Researcher: The target is a bacterial Clan AA aspartic protease, with this sequence: MGMVYAEIELINGDDLAFMRRNVIGEDEVKRMNISALVDTGSIMLCINENIQEYLKFPVVETKRVQLANGQIVECLVVTNVEIRFKNRSTTCRAIVLPDDSEPLLGAIPLEDMDVLIHPQTQQLIVNPDYPDLALTRI

The starting minibinder is: SPADRAMSQRYVAALRRMAARNPEYKPFLTEEFFERFLAMTLSEQEDEVEVLLEKFREIHRQQ

Modelled complex:
Amino acid sequence: MGMVYAEIELINGDDLAFMRRNVIGEDEVKRMNISALVDTGSIMLCINENIQEYLKFPVVETKRVQLANGQIVECLVVTNVEIRFKNRSTTCRAIVLPDDSEPLLGAIPLEDMDVLIHPQTQQLIVNPDYPDLALTRI
Amino acid sequence: SPADRAMSQRYVAALRRMAARNPEYKPFLTEEFFERFLAMTLSEQEDEVEVLLEKFREIHRQQ
């Protein structure tokens, strides 16, 4: 299986709430388009310190994380991260990896958005059975 | 908190979707498991799912 990248938009969820309450204008909402490696072996969204510097998601705790090189580092955990991919969205927590580390799109946001990897094109797509809405099963 | 509870329910929904797609995961995702899981903090839940994902990868390695 080759590497699969997805083009997603990250939006500061606190800024969205402030905009909806007319505290800030739409042009003041922090957002960024990124390319993330789709990684079903990870649980969470992972962003990096450069993305966090720009988007300024609220920090809720820290977590010790083992990097691919085996090194253990203390990373920020942030919340109110809005992800948009095509007509899907989710709000999640994220781990902030050092420097400009490659962002990872993990299993939880993938499942919540009801997206999958197309077996022939190797691209992230919306579930073709429910193309207009994400379906949450209980 | 209400926000934490909402996020925990999203984690549960994601695991239930995984079990629906992958019947071989169901023995790890029992109702007893979910009762214990919902008693955990979000950070503990995230750690627990990491353990589960490794178990699921191990199942596929044996196939």

Modeller: All structures and binding effects here are computed rather than measured, and may be mistaken.

Researcher: Is binding diminished in the candidate with R17K, E46M and R57Y?

Modeller: Yes, it is predicted to be greatly diminished. Originally, binder R17 and R57 hydrogen-bond to the target backbone at E111 and G41, respectively. Binder E46 rests against target I43 and M44 and forms salt bridges with K63 and R93. The candidate cannot be placed reliably, and no single swap can be blamed.

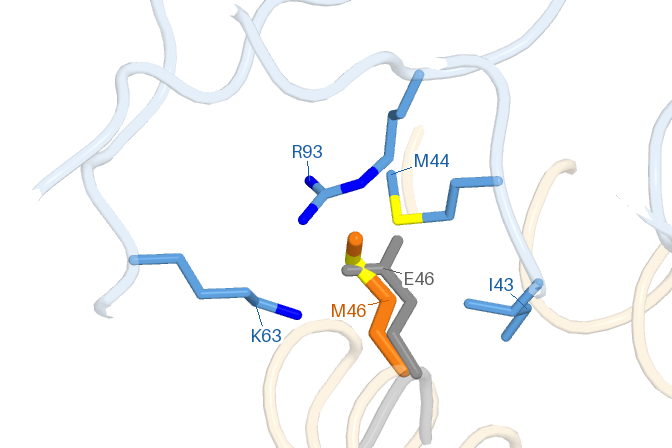
E46M overlaid on the earlier pose near target I43, M44, K63 and R93, with the old side chain gray, the new one orange and target residues blue. In every panel, a dashed line is a polar contact in that particular model; only those that persist from model to model count as bonds in the text.

Researcher: Assume Y11R goes into the starting design. Is binding predicted to drop?

Modeller: Yes, predicted to drop steeply. Y11, on the binder's first helix, lies against target I108. With arginine, no dependable pose emerges, plausibly because a charged group is a poor substitute for an aromatic ring beside a hydrophobic side chain.

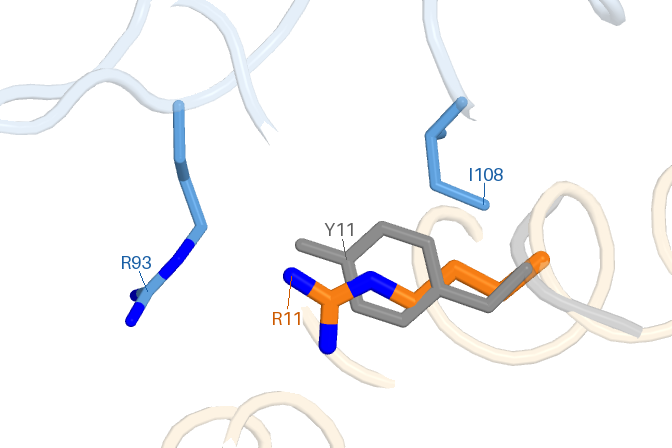
Y11R overlaid on the earlier pose, with target R93 and I108.

Researcher: Does L53F bind more tightly or more loosely than the start?

Modeller: Much more tightly, in the prediction. L53, on the binder's fourth helix, touches target I43, while phenylalanine also reaches A107. The larger ring probably covers this hydrophobic patch more fully, outweighing a lost salt bridge between binder E46 and target K63. This becomes the best design so far.

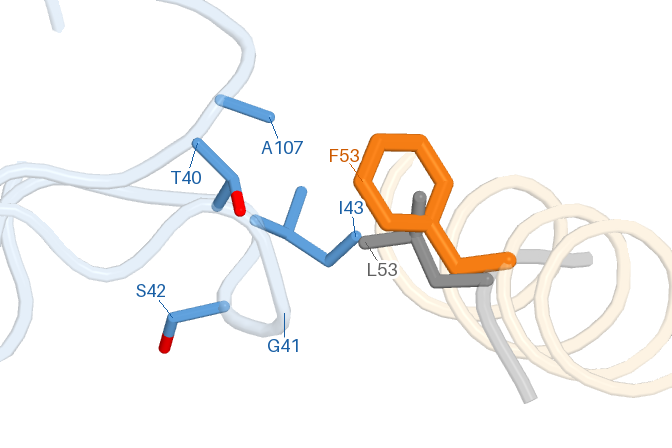
L53F beside target T40, G41, I43 and A107.

Researcher: Would adding R17S and R21H make it bind better or worse?

Modeller: Far worse, as modelled. In the best design so far, binder R17 lies against target E111 and R137, and binder R21 forms salt bridges with target E111 and D114. The candidate has no trustworthy pose. Shorter, largely uncharged side chains presumably serve this acidic patch poorly.

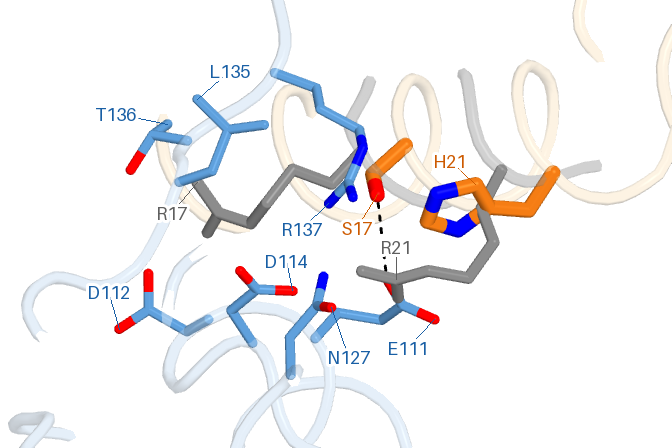
R17S and R21H near target E111, D112, D114 and R137.

Researcher: Is binding diminished with F53D?

Modeller: Yes, predicted binding is sharply diminished. The binder's ring had covered target I43 and A107. Aspartate touches target I43 and M44 and hydrogen-bonds to their backbone, with the binder in a different pose. Those bonds apparently cannot repay the cost of replacing a hydrophobic ring with a charge, so F53 stays.

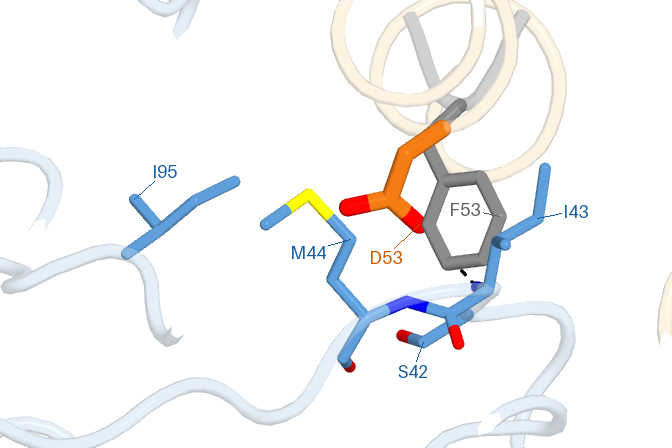
F53D near target S42, I43, M44 and I95, with the old binder overlaid on the new pose.

Researcher: Suppose R17K, E46M and E50F come together. Is binding expected to drop?

Modeller: Yes, it is expected to drop. Binder K17 keeps arginine's neighbours and hydrogen-bonds to the target backbone at E111 and L135. Binder F50 extends beyond target I43 to M44 and I95. Binder M46 touches target M44, K63 and V77, but gives up the salt bridge to R93. That loss may outweigh the added contacts, though the swaps are not separated.

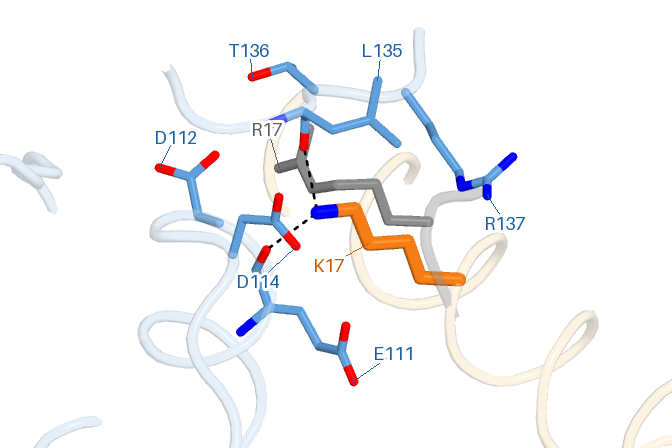
R17K among target E111, D112, L135 and R137.

Researcher: With R16K, E46A and F53Y, is binding tighter or looser?

Modeller: Far looser by prediction, with no reliable placement. Binder R16 has no lasting target contact to lose, but alanine at 46 cannot bridge to target R93, and tyrosine at 53 brings a polar hydroxyl toward target I43 and A107. Either could contribute.

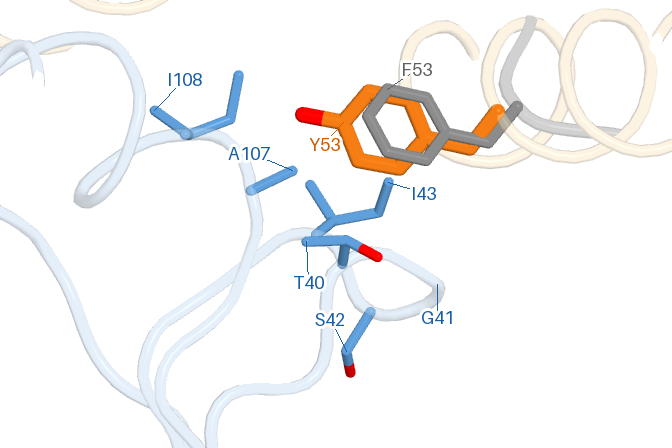
F53Y overlaid on the earlier pose, near target I43, A107 and I108.

Researcher: Would A14T with V49L bind better or worse than the best design so far?

Modeller: Far better, according to the prediction. Binder A14 touches target I108, whereas threonine meets E111 and hydrogen-bonds to D112. At binder position 49, leucine shifts the contact from target I43 to I108, which binder F53 now reaches too. Binder R17 gains a backbone hydrogen bond to target D112, binder R57 moves its bond from target G41 to T40, and binder R21 loses its bridge to target E111. Slightly larger side chains seem to improve the fit, though neither can take sole credit. Both carry forward.

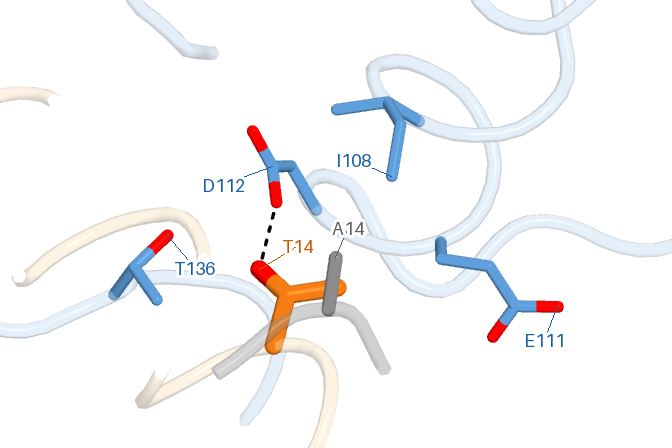
A14T beside target I108, E111 and D112.

Researcher: Does F28Y diminish binding?

Modeller: No, predicted binding is about the same. This position is on the binder's second helix, and neither ring makes sustained contact with the target. The swap is not kept.

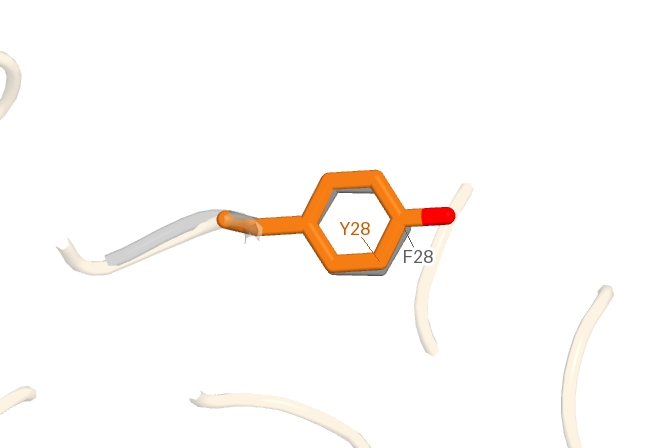
F28Y, with no target residue close enough to draw.

Researcher: Assume K26R is introduced. Is binding predicted to drop?

Modeller: No, predicted to stay level. This swap, also on the binder's second helix, preserves the positive charge, and neither side chain steadily engages the target. K26 stays.

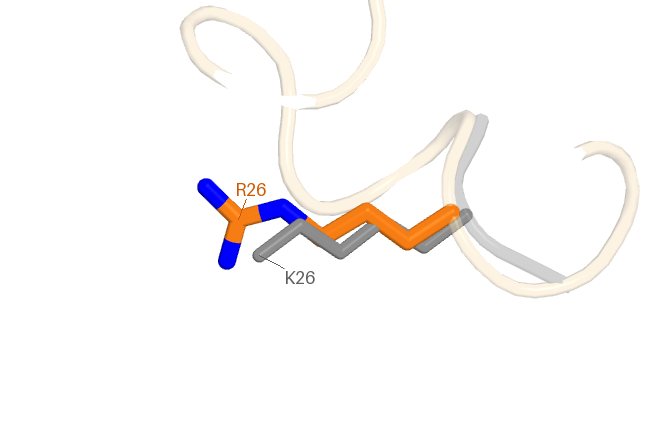
K26R, with no target residue within drawing range.

Researcher: Does the candidate with M7Q, T14V and E24A bind more tightly or more loosely?

Modeller: More tightly, as computed. Binder V14 sits against target E111 and D112 without threonine's hydrogen bond, so that bond appears dispensable. Binder M7 had rested on target C92, while glutamine only grazes T91, C92 and R93, and binder R10 now settles against target T91. Binder position 24 has no steady contact either way. The contacts do not clearly explain the gain, and all three swaps carry forward.

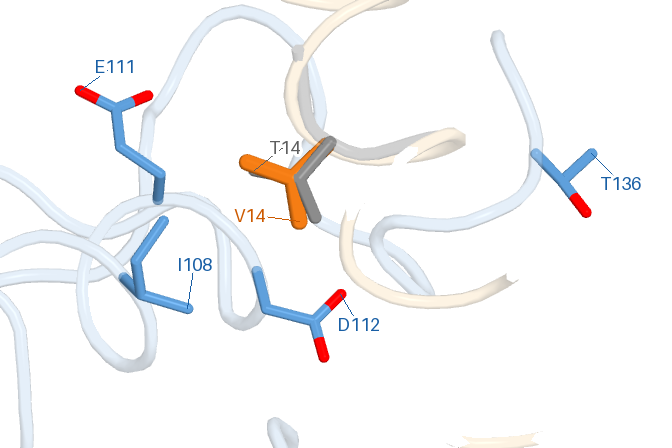
T14V beside target I108, E111 and D112.

Researcher: Would V14Y, M18H and E46W together bind better or worse?

Modeller: Much worse in the prediction, with no credible pose. Beforehand, binder V14 and M18 both lean on target E111, and binder E46 pairs with target R93. Bulky rings at 14 and 46 may crowd the interface, and tryptophan cannot keep the salt bridge, but the individual effects are unresolved.

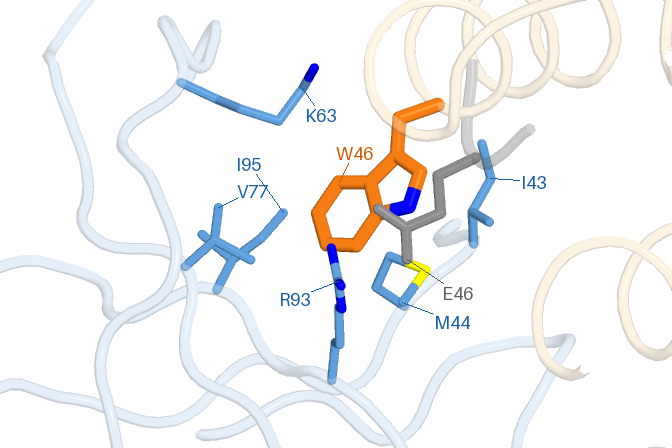
E46W among target I43, M44, K63 and R93.

Researcher: Is binding diminished with R10S and L42D?

Modeller: Yes, modelled binding is greatly diminished. Binder R10 lies against target T91 and hydrogen-bonds to its backbone, whereas serine merely brushes target D112. Binder D42 keeps leucine's contact with target R93 and adds a salt bridge to it. Losing the long side chain at 10, or stripping water from a new charge at 42, might cost more than that bridge returns.

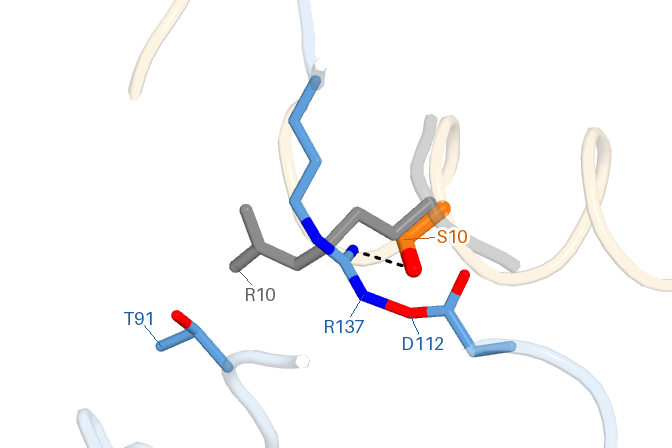
R10S near target T91, D112 and R137.

Researcher: Suppose L42V and Q62A are introduced. Is binding expected to fall?

Modeller: No, it is expected to hold roughly level. Binder V42 still touches target R93, so a smaller hydrophobic residue seems adequate there. Binder position 62 makes no persistent contact in either form. Binder S43 gains a hydrogen bond to target E61 without evident benefit, and neither swap is kept.

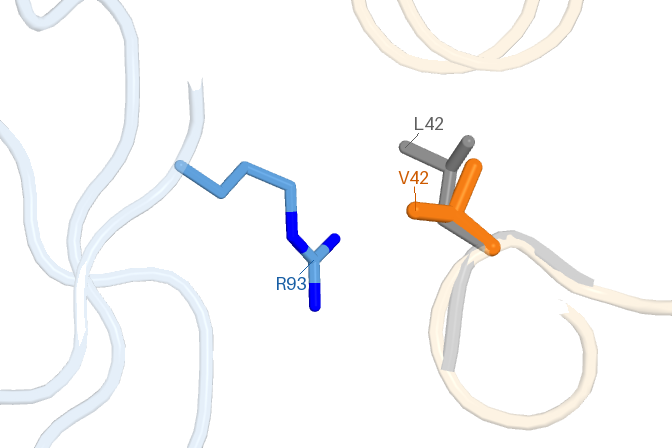
L42V beside target R93.

Researcher: Does R10M with F53W bind more tightly or more loosely?

Modeller: Neither; it is predicted to bind about as well. Binder W53 covers target I43, A107 and I108, just as phenylalanine does. Binder M10 loses the bond to target T91 but meets I108 and D112, and binder Q7 settles against target C92 and R93. These changes may offset one another, so arginine at 10 does not look essential. The best design so far is unchanged.

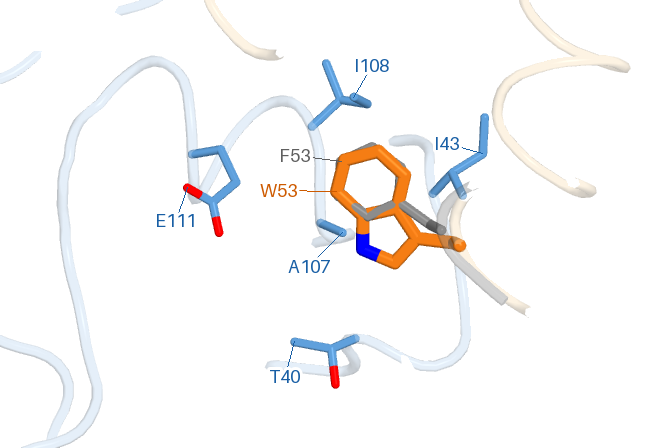
F53W beside target I43, A107 and I108.

Researcher: Would R10P, L49F and F53Y bind better or worse?

Modeller: Far worse, as predicted, and the binder finds no convincing pose. Proline removes the side chain that bonds to target T91 and may disrupt the first helix. Binder L49 and F53 share target I43 and I108, where an extra ring and a hydroxyl might fit badly. Any of these could be responsible.

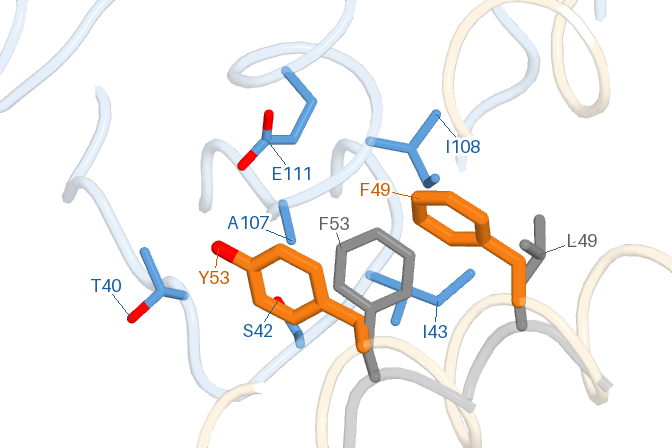
F53Y and L49F overlaid on the earlier pose, near target I43, A107 and I108.

Researcher: Is binding diminished in the candidate with R21M and S43D?

Modeller: Yes, it is predicted to be diminished. Binder R21 forms a salt bridge with target D114 and touches Y130, and methionine holds neither contact. Binder S43 only skims target E61 and R93. Aspartate there bridges to target K63 but sits against the negative E61, which binder E46 now also approaches. Both lost attraction and new repulsion are plausible causes.

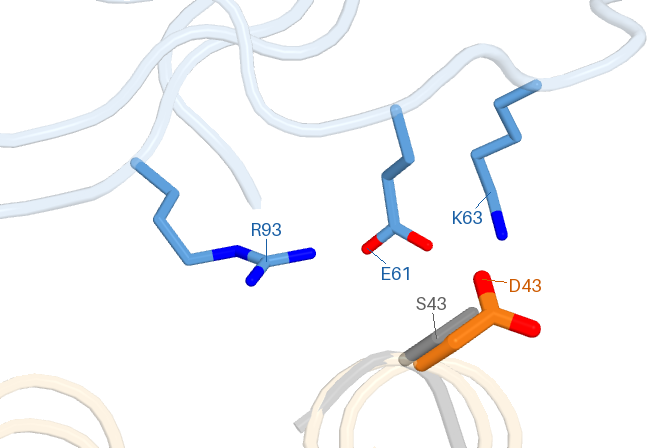
S43D near target E61, K63 and R93.

Researcher: Assume R17W is introduced alone. Is binding predicted to drop?

Modeller: Yes, predicted to drop. Binder R17 hydrogen-bonds to the target backbone at E111 and D112, while tryptophan makes only glancing contact with E111 and D114. Binder R21 also loses touch with target Y130. The rigid ring probably cannot reproduce the bonding of arginine's long, flexible side chain, so R17 stays.

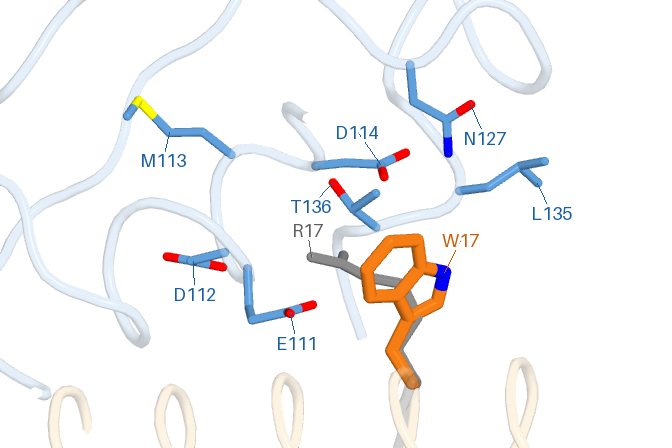
R17W near target E111, D112 and D114.

Researcher: Which design is best overall?

Modeller: The one carrying M7Q, A14V, E24A, V49L and L53F relative to the start. It is predicted to bind far better than the start, with a confidently modelled interface. Its sequence is: SPADRAQSQRYVAVLRRMAARNPAYKPFLTEEFFERFLAMTLSEQEDELEVLFEKFREIHRQQ

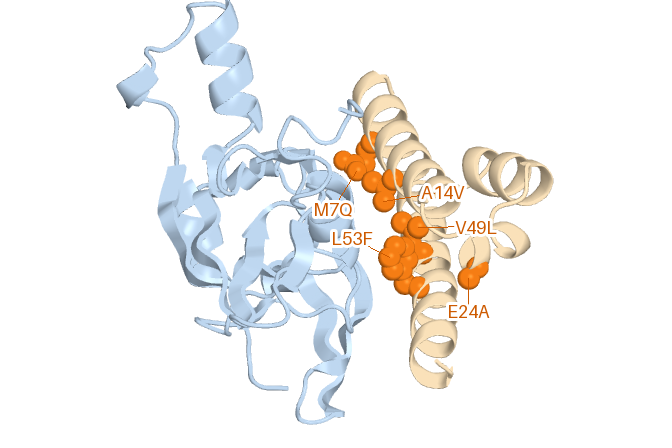
The whole final complex, with the target pale blue, the binder pale orange and side chains that differ from the start as orange spheres.

Researcher: What does this target want from a binder?

Modeller: The predictions favor hydrophobic cover over target I43, A107 and I108, supplied by binder Y11, L49 and F53. Phenylalanine at 53 has the clearest support, and tryptophan there is tolerated alongside R10M. Beside target E111, D112 and D114, they favor a compact valine or threonine at binder position 14, with M18 alongside, R17 bonding to the target backbone and R21 supplying positive charge.

Around target R93, the favored binder has glutamate at 46, a hydrophobic leucine or valine at 42, and a long side chain at 10, though that evidence comes from combined swaps. Binder D47 pairs with target K63, and binder R57 bonds to the target backbone at T40.

The predictions argue against arginine at binder position 11, aspartate at 53 and tryptophan at 17. Less certainly, they disfavor tyrosine at 53, proline in the first helix, bulky rings at 14, 46 or 49, and negative charge beside target E61. An added hydrogen bond or salt bridge is no guarantee of tighter predicted binding, so each should be weighed against the contacts it replaces.